# A nanobody against the SPOR domain-containing protein of Acinetobacter haemolyticus

The surface covered by the binder is a mixed one: a helical stretch, parts of two strands and nearby loops on the SPOR domain-containing protein from Acinetobacter haemolyticus. It offers acidic side chains, an arginine, small alanines and a greasy patch of isoleucine and leucine. Structures and outcomes alike were computed from modelled interfaces; nothing here was measured in an experiment.

Target sequence: MVIVEAPSEASAPVSNDPAAAVAAEENPPQPHQASFILQVRSYPDPDSADARRAEIILNGLSADVVKSVENGKIWYRVVSGPYDSQDAAVAAQQTLQHSGIDSIVVKR

Starting nanobody sequence: QVQLQESGGGLVQAGGSLRLSCAASGIISRLDLRAWYRQTPGKQRERIAIITKSGSALYVDSVKGRFTISRDDAKNTMYLQMNSLIPEDTAVYYCNLLNQTLFSQIEFWGRGTQVTVSS

Predicted starting complex, target first:
Amino acid sequence: MVIVEAPSEASAPVSNDPAAAVAAEENPPQPHQASFILQVRSYPDPDSADARRAEIILNGLSADVVKSVENGKIWYRVVSGPYDSQDAAVAAQQTLQHSGIDSIVVKR
Amino acid sequence: QVQLQESGGGLVQAGGSLRLSCAASGIISRLDLRAWYRQTPGKQRERIAIITKSGSALYVDSVKGRFTISRDDAKNTMYLQMNSLIPEDTAVYYCNLLNQTLFSQIEFWGRGTQVTVSS
Repeated sequence: MVIVEAPSEASAPVSNDPAAAVAAEENPPQPHQASFILQVRSYPDPDSADARRAEIILNGLSADVVKSVENGKIWYRVVSGPYDSQDAAVAAQQTLQHSGIDSIVVKR
Repeated sequence: QVQLQESGGGLVQAGGSLRLSCAASGIISRLDLRAWYRQTPGKQRERIAIITKSGSALYVDSVKGRFTISRDDAKNTMYLQMNSLIPEDTAVYYCNLLNQTLFSQIEFWGRGTQVTVSS
């Protein structure tokens, strides 16, 4: 489901999505077993990371840039997800690979 | 709130050009990604171009080299220059302003403008 169905930003904030919260409660007590992300690449500058994030979004996937520090240096890591299953993450990984974007599947 | 209005659509012969504009009203400073979509009847809306706050522009293969997305943040306006148009470019074009993270997505859409390319 794409949250963009309603150009009604004036009517409600995006976080006003009770269906998502209710849907999360529909499941039986299934463990929180599979939450996966794709790690794409880390960049030393935020603009390069943001361009890669935009490329992933252009392919129809969700993406974000996460800041991290390694040995006192700031890195900007591009990630995609979250995905509810390994199969969903692998499908997304293949979509990115087709566009020349390498990634690894990481279980959270 | 944020409202978006596209303009510049119309009928053009193949090989021609059009420039679409998307004027935004409201507070849009946190909407750091801008995109153009298009939709033909019976198909899902397709994201065809995206531009970052720093000005990096990205395109799907079908429009790369022919279309140019740009933004003028001082005027709260985004543009799509469409050159070398072909009948397959016929669609309703939508502008989109967004901020997306791993866990949330905030988007605003225009009402669309029709582009028709005749052979």

Residues are numbered sequentially along each chain. In the starting model, binder Asp32 formed a salt bridge with target Arg53, though it also sat near the like-charged Asp50. Binder Arg47 hydrogen-bonded through its side chain to the backbone of target Ile57. The second binding loop (CDR2) lay along the target's helical stretch, with Ile50 and Leu58 against Ala54. In the third loop (CDR3), Gln100 and Leu102 paired through their backbones with target Arg53 and Asp64, and Leu102 also packed among Val79, Ser80, Gly81 and Pro82. Each design below was built on the best sequence so far, called the parent sequence.

Design 1. The edit was Gln105→Thr, in CDR3. The glutamine made only a glancing contact with target Val14. Upon Gln105→Thr, the complex with the target was predicted to form more readily, and the edit was carried forward. Threonine had no steady contact with the target, and the binder settled in a shifted pose. The smaller side chain may have allowed that shift, but the contacts at this position do not explain the gain.

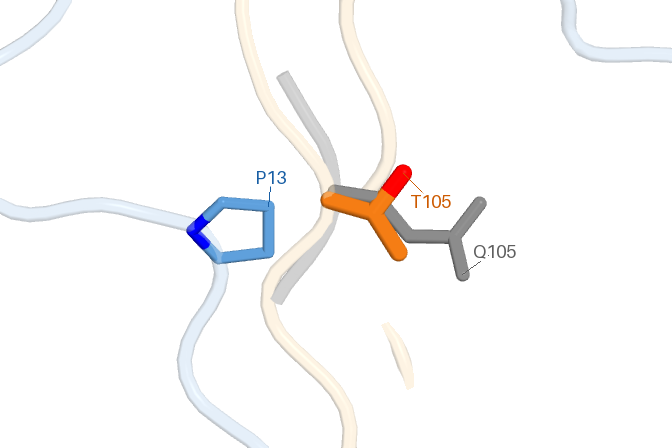
Gln105→Thr near target Pro13, with the old binder laid onto the new pose; the old side chain is gray, the new one orange and the target blue. Dashes in these pictures mark polar contacts in a single prediction; the description keeps to bonds found in a majority of the models.

Design 2. Ile50→Leu + Leu102→Trp changed CDR2 and CDR3 together. Ile50 packed on target Ala54, Ile57 and Leu58; Leu102 packed on Asp64, Val79 and Gly81 and held Asp64 through a backbone hydrogen bond. The double variant probably binds much less strongly, so the parent sequence stood. The model gave no trustworthy placement for either new side chain. Tryptophan's bulk may have suited the Leu102 site poorly, but the pair cannot be separated.

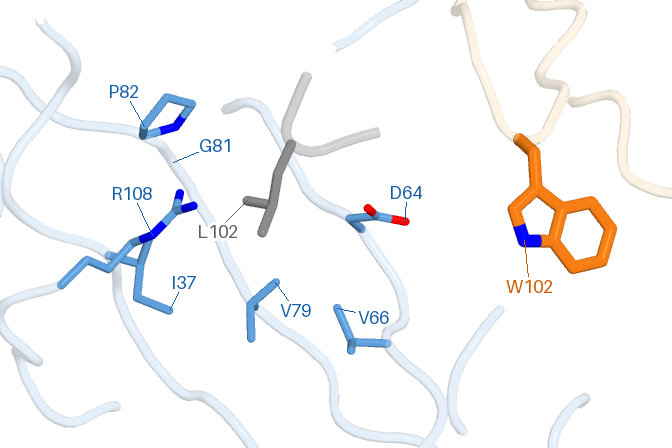
Leu102→Trp, laid onto the earlier pose, near target Asp64, Val79, Gly81 and Arg108.

Design 3. Leu33→Tyr + Glu107→Tyr paired a CDR1 edit with one in CDR3. Leu33 packed on target Arg53, while Glu107 had no steady contact with the target. Here the two edits were predicted to lower binding greatly, and neither was kept. No reliable new contacts could be read from the model. Two larger aromatic side chains may have been hard to fit, though which one mattered is unknown.

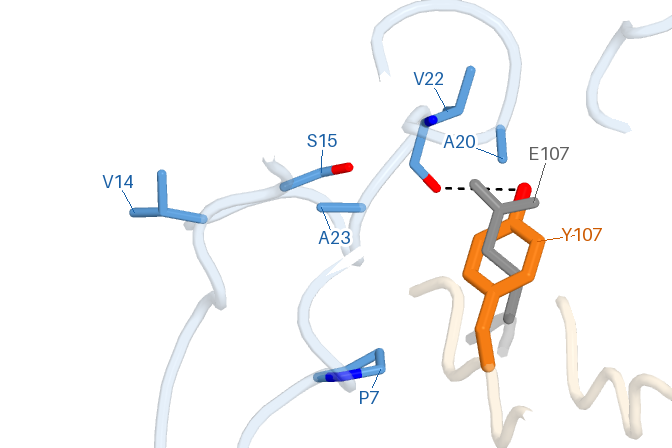
Glu107→Tyr, with target Pro7, Val14, Ser15 and Ala20 among the residues drawn.

Design 4. Leu102→Asn + Phe108→Leu followed, both in CDR3. Leu102 still packed on target Asp64, Val79 and Gly81, with its backbone bonded to Asp64; Phe108 did not steadily touch the target. For this variant, binding to the target probably deteriorates severely, and the parent sequence was retained. The new arrangement was too uncertain to interpret. Replacing a greasy leucine with polar asparagine plausibly cost packing at position 102, but the change at 108 may have contributed.

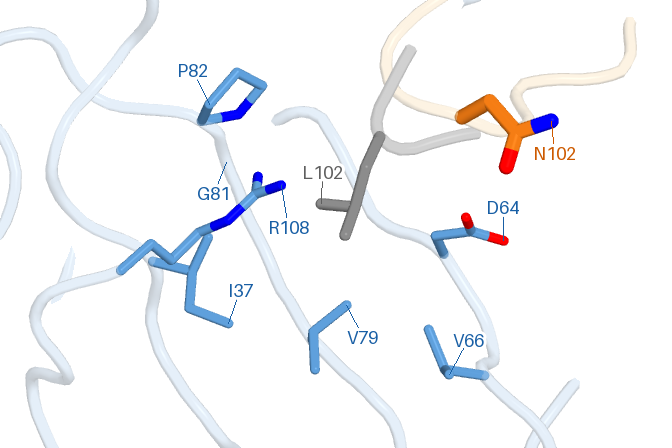
Leu102→Asn, laid onto the earlier pose, near target Asp64, Val79 and Gly81.

Design 5. Ile50→Val + Phe108→Trp trimmed a CDR2 side chain and enlarged one in CDR3. Ile50 packed on target Ala54, Ile57 and Leu58; Phe108 lacked a steady target contact. Upon these edits, the complex was predicted to form less readily, and they were dropped. The modelled pose was not dependable enough to show what replaced the old contacts. Valine is greasy but smaller than isoleucine, so some packing may have been lost; tryptophan's share is unresolved.

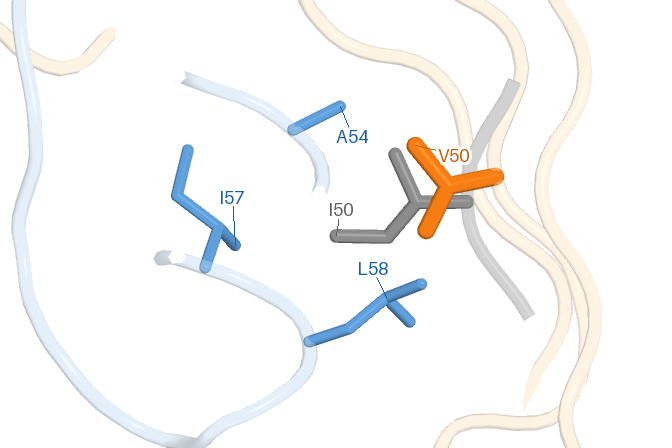
Ile50→Val beside target Ala54, Ile57 and Leu58.

Design 6. Phe103→His was a single edit in CDR3, where the phenylalanine only brushed target Arg108. The variant probably binds far less strongly, and phenylalanine was kept. The position of the histidine could not be modelled with confidence. Histidine is more polar and can carry positive charge, which may be unwelcome near an arginine, but so slight an original contact does not account for so large a loss.

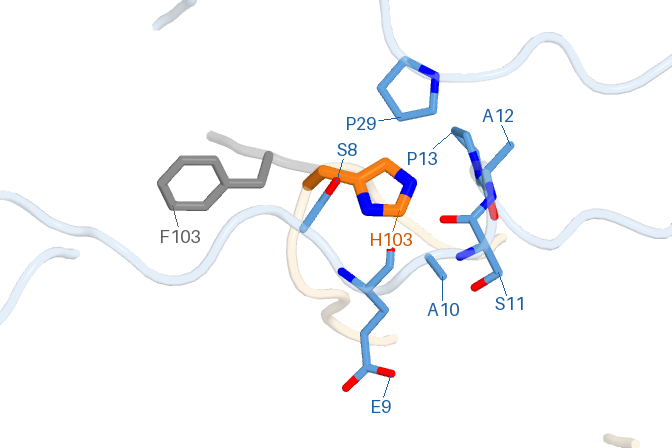
Phe103→His, laid onto the earlier pose, with target Ser8, Glu9, Pro13 and Pro29 among the residues drawn.

Design 7. Thr105→Asp returned to the position of the first edit, now a threonine without steady target contact. Here Thr105→Asp was predicted to lower binding sharply, and threonine stayed. The model offered no firm pose for the aspartate. The edit put a negative charge where there had been a neutral side chain, a likely burden, though the contacts themselves do not explain the result.

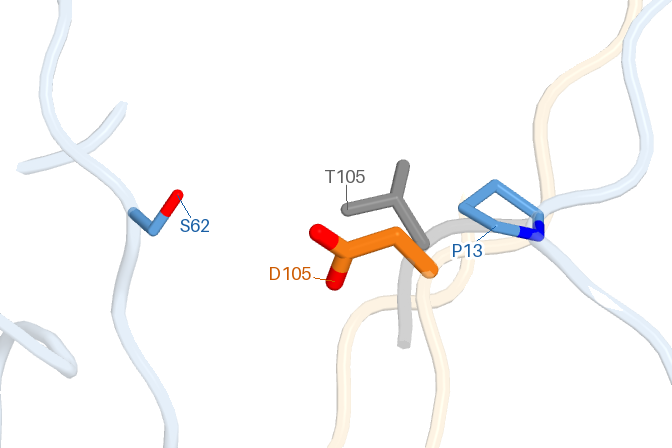
Thr105→Asp, laid onto the earlier pose, near target Pro13 and Ser62.

Design 8. Glu107→His was tried alone. The glutamate, in CDR3, had no steady contact with the target. For the Glu107→His variant, binding to the target probably deteriorates greatly, and the parent sequence was unchanged. The modelled placement was again unreliable. Removing the negative charge may have disturbed the loop within the nanobody, but no lost target contact explains the outcome.

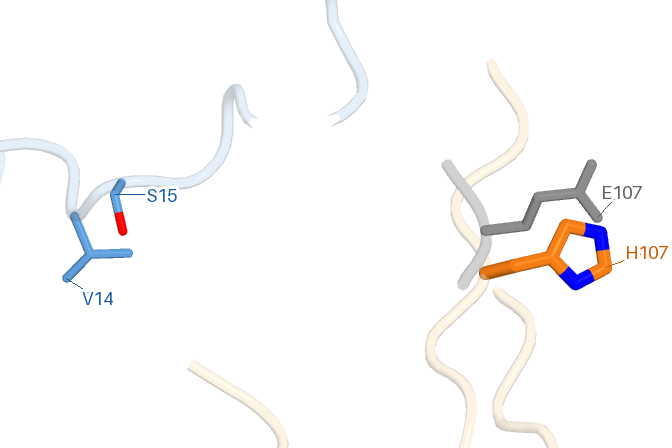
Glu107→His near target Val14 and Ser15.

Design 9. Thr52→Glu + Gln100→Tyr altered CDR2 and CDR3. Thr52 packed on target Asp50. Gln100 made a backbone hydrogen bond to Arg53, used its side chain to bond the backbone of Ala63, and packed on Ile57 and Ser62. Upon these edits, the complex was predicted to form much less readily, and both were rejected. No new contacts could be assigned with confidence. Glutamate would bring like charge toward Asp50, and tyrosine lacks glutamine's amide; either could have hurt.

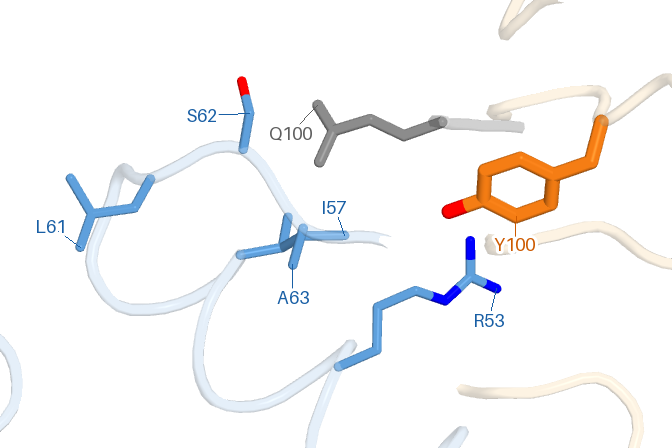
Gln100→Tyr, laid onto the earlier pose, near target Arg53, Ile57, Ser62 and Ala63.

Design 10. Arg30→Leu + Leu58→Phe combined a CDR1 edit with one in CDR2. Arg30 had no steady target contact; binder Leu58 packed on target Ala54 and Glu55. The double variant probably binds much more strongly, and both edits entered the parent sequence. The pose shifted, Leu30 still made no steady contact, and Phe58 packed on Ala51 as well as Ala54 and Glu55. Phenylalanine's broader greasy surface may suit the small alanines, but the loss of arginine's charge could also have helped.

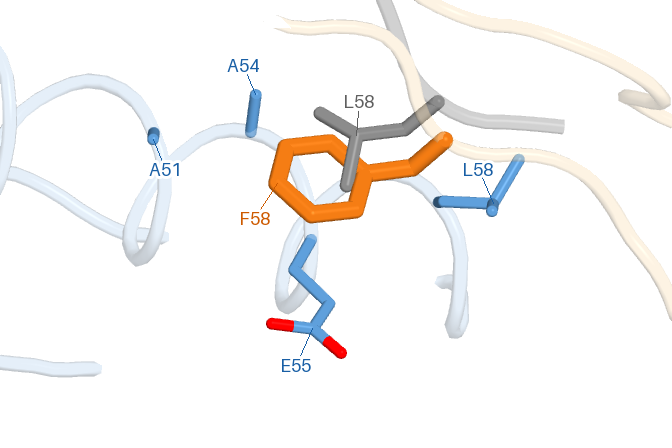
Leu58→Phe over target Ala51, Ala54, Glu55 and Leu58.

Design 11. Phe58→Gln + Phe103→Gly removed two aromatic side chains. Phe58 packed on target Ala51, Ala54 and Glu55; Phe103 no longer had a steady target contact. Here the edits were predicted to lower binding greatly, and the parent sequence held. In a shifted pose, Gln58 kept Ala54 and Glu55 but lost Ala51, while Gly103 grazed Gly81 and Pro82. Polar glutamine probably packed less well on the alanines, though the glycine may share the blame.

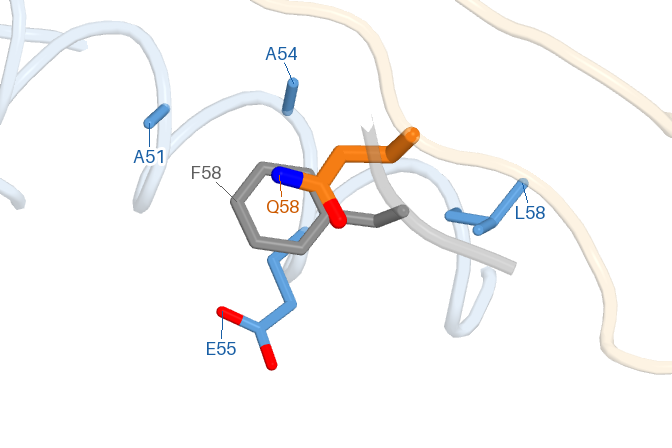
Phe58→Gln near target Ala51, Ala54, Glu55 and Leu58.

Design 12. Leu102→Tyr tested this CDR3 position alone. The leucine packed on target Asp64, Val79 and Gly81 and kept its backbone bond to Asp64. For the Leu102→Tyr variant, binding to the target probably deteriorates, so leucine remained. Yet the tyrosine kept all those contacts, added packing on Ile37, Pro82 and Arg108, and gained a hydrogen bond to Arg108, in a shifted pose. The contacts do not explain the loss; the cost of placing a larger, more polar side chain is one possibility.

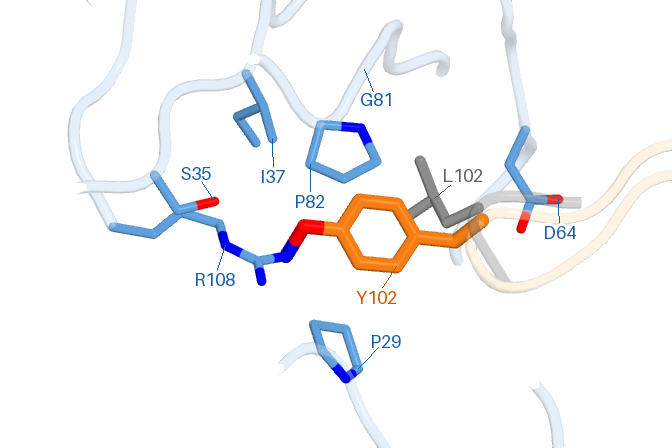
Leu102→Tyr near target Ile37, Asp64, Pro82 and Arg108, with the old binder laid onto the new pose.

Design 13. Leu31→Phe + Phe103→Tyr changed CDR1 and CDR3 at two positions without steady target contacts. Upon these edits, the complex was predicted to form about as readily, and they were not carried forward. Neither new side chain gained a steady contact, though the pose shifted and binder Leu98 came to pack on target Ile57. Both edits kept greasy or aromatic character, which may be why little changed.

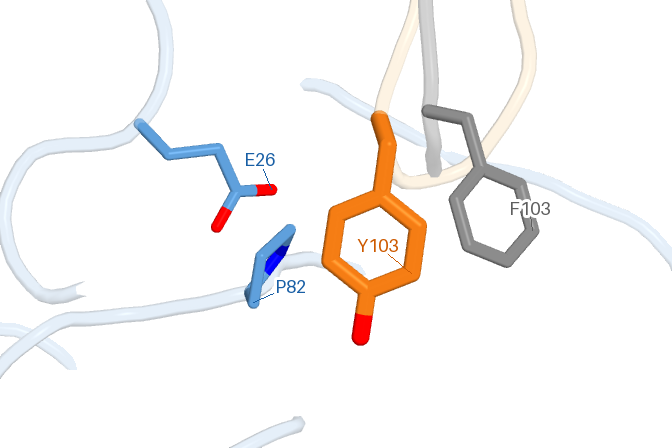
Phe103→Tyr near target Glu26 and Pro82, with the old binder laid onto the new pose.

Design 14. Phe58→Leu + Phe103→Ser restored the original residue at 58 and placed a small polar one at 103. Phe58 packed on target Ala51, Ala54 and Glu55; Phe103 had no steady contact. The variant probably binds far less strongly, and the parent sequence stayed. Leu58 kept Ala54 and Glu55 but not Ala51, while Ser103 remained without steady contact in a shifted pose. Less greasy surface at 58 is a likely factor, but serine's effect was not isolated.

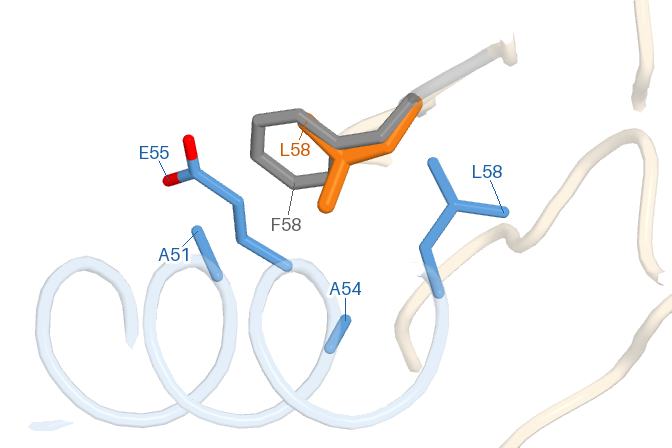
Phe58→Leu near target Ala51, Ala54 and Glu55, with the old binder laid onto the new pose.

Design 15. Leu98→Val + Leu102→Gln were both in CDR3. Leu98 lightly touched target Ile57; Leu102 packed on Asp64, Val79 and Gly81, with its backbone bonded to Asp64. Here the edits were predicted to lower binding severely, and both leucines were kept. The modelled complex was too uncertain to supply new contacts. Glutamine's polarity probably fits poorly beside Val79, but the shorter valine at 98 may have added to the loss.

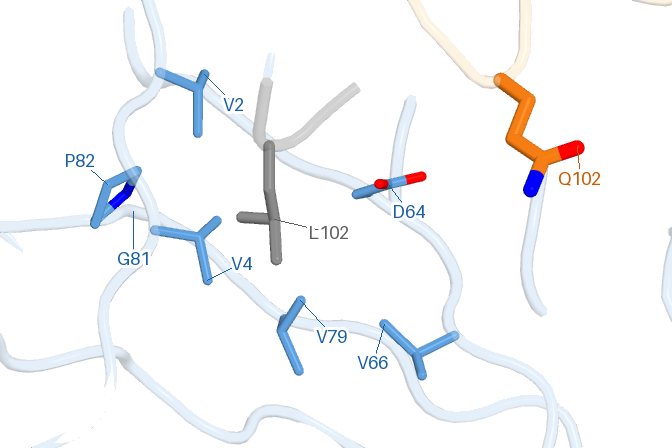
Leu102→Gln, laid onto the earlier pose, near target Asp64, Val66, Val79 and Gly81.

Design 16. Phe58→Met + Thr101→Gly touched CDR2 and CDR3. Phe58 packed on target Ala51, Ala54 and Glu55, and Thr101 on Asp64. For this variant, binding to the target probably deteriorates greatly, and neither edit was retained. Met58 kept all three of its neighbours, whereas Gly101 only skimmed Ser62, Ala63 and Asp64; Leu102 and Phe103 gained packing on Ser80 and Pro82. Glycine's missing side chain may have cost support at Asp64, but methionine's lack of an aromatic ring could matter too.

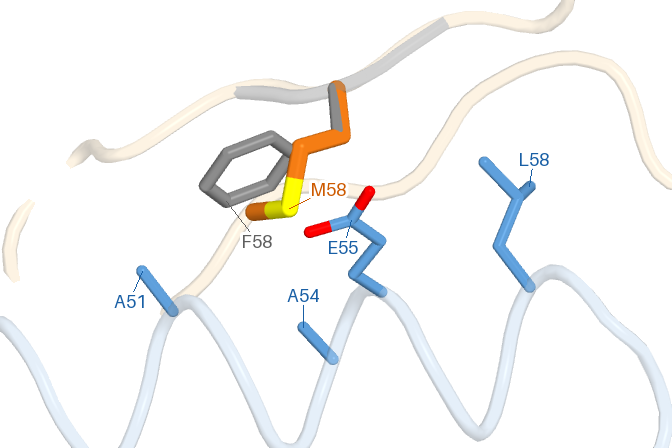
Phe58→Met near target Ala51, Ala54 and Glu55, with the old binder laid onto the new pose.

Design 17. Thr101→Ser + Phe103→Tyr made two modest changes in CDR3. Thr101 packed on target Asp64; Phe103 had no steady target contact. Upon these edits, the complex was predicted to form about as readily, and the parent sequence was left as it was. In a shifted pose, Ser101 lightly touched Ala63 and Asp64, and Tyr103 hydrogen-bonded to Arg108. That new bond may have offset the weaker packing at 101.

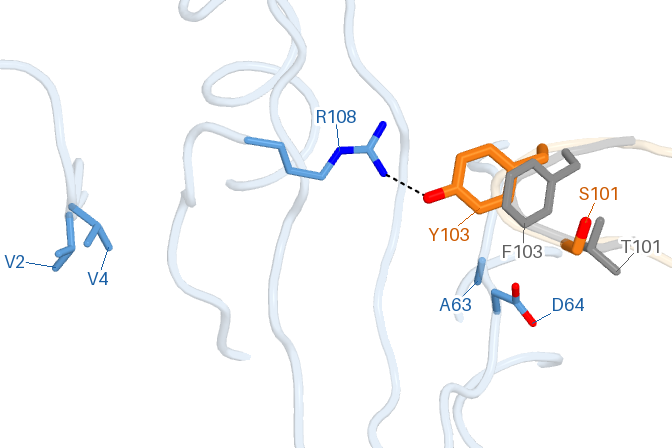
Thr101→Ser and Phe103→Tyr near target Ala63, Asp64 and Arg108.

Design 18. Phe58→Gln + Leu102→Asp replaced two greasy contact residues. Phe58 packed on target Ala51, Ala54 and Glu55; Leu102 packed on Asp64, Val79 and Gly81 and bonded Asp64 through its backbone. The variant probably binds much less strongly, and the parent sequence stood. Neither replacement could be placed with confidence. An aspartate would bring like charge toward target Asp64, while glutamine would weaken greasy packing; their effects cannot be separated.

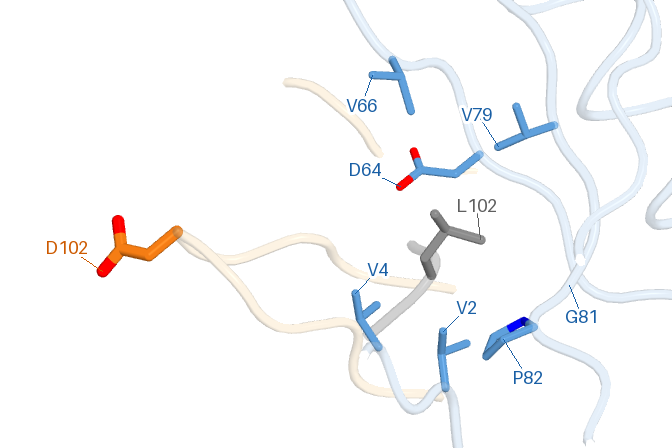
Leu102→Asp, laid onto the earlier pose, near target Asp64, Val79 and Gly81.

The best design overall was therefore the one from design 10, carrying Arg30→Leu, Leu58→Phe and Gln105→Thr. It was predicted to bind far better than the starting nanobody, with moderate confidence in its modelled interface.

Final nanobody sequence: QVQLQESGGGLVQAGGSLRLSCAASGIISLLDLRAWYRQTPGKQRERIAIITKSGSAFYVDSVKGRFTISRDDAKNTMYLQMNSLIPEDTAVYYCNLLNQTLFSTIEFWGRGTQVTVSS

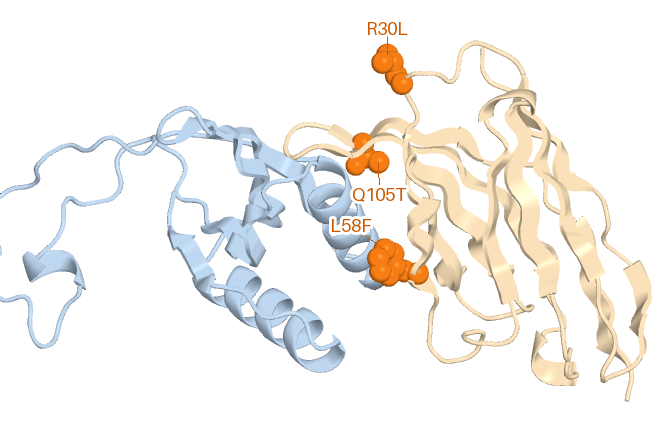
The whole final complex, with the target pale blue, the binder pale orange and the side chains that differ from the start shown as orange spheres.

What this target wants from a binder, as far as the predictions show, is a greasy, well-shaped contact framed by a few polar ones. They favor phenylalanine at binder position 58, against target Ala51, Ala54 and Glu55; leucine, methionine and glutamine all appeared in much weaker designs, though always with a second edit. They favor leucine at 102, beside Asp64, Val79 and Gly81. Tyrosine alone was worse there despite richer contacts, and the bulky, polar or acidic replacements fared badly in pairs.

Isoleucine at 50 and glutamine at 100 are worth keeping for their contacts, although neither was tested alone. Asp32 and Arg47, never edited, supply a salt bridge to Arg53 and a hydrogen bond to the backbone of Ile57. At 101, serine was tolerated alongside Tyr103, while glycine appeared only in a poor pair.

Positions with little target contact also need care. At 103, tyrosine was tolerated in two pairs, but histidine alone was much worse. Thr105 should not become aspartate, nor Glu107 histidine. The predictions warn most clearly against those three single edits, and more tentatively against adding acidic side chains near target Asp50 or Asp64.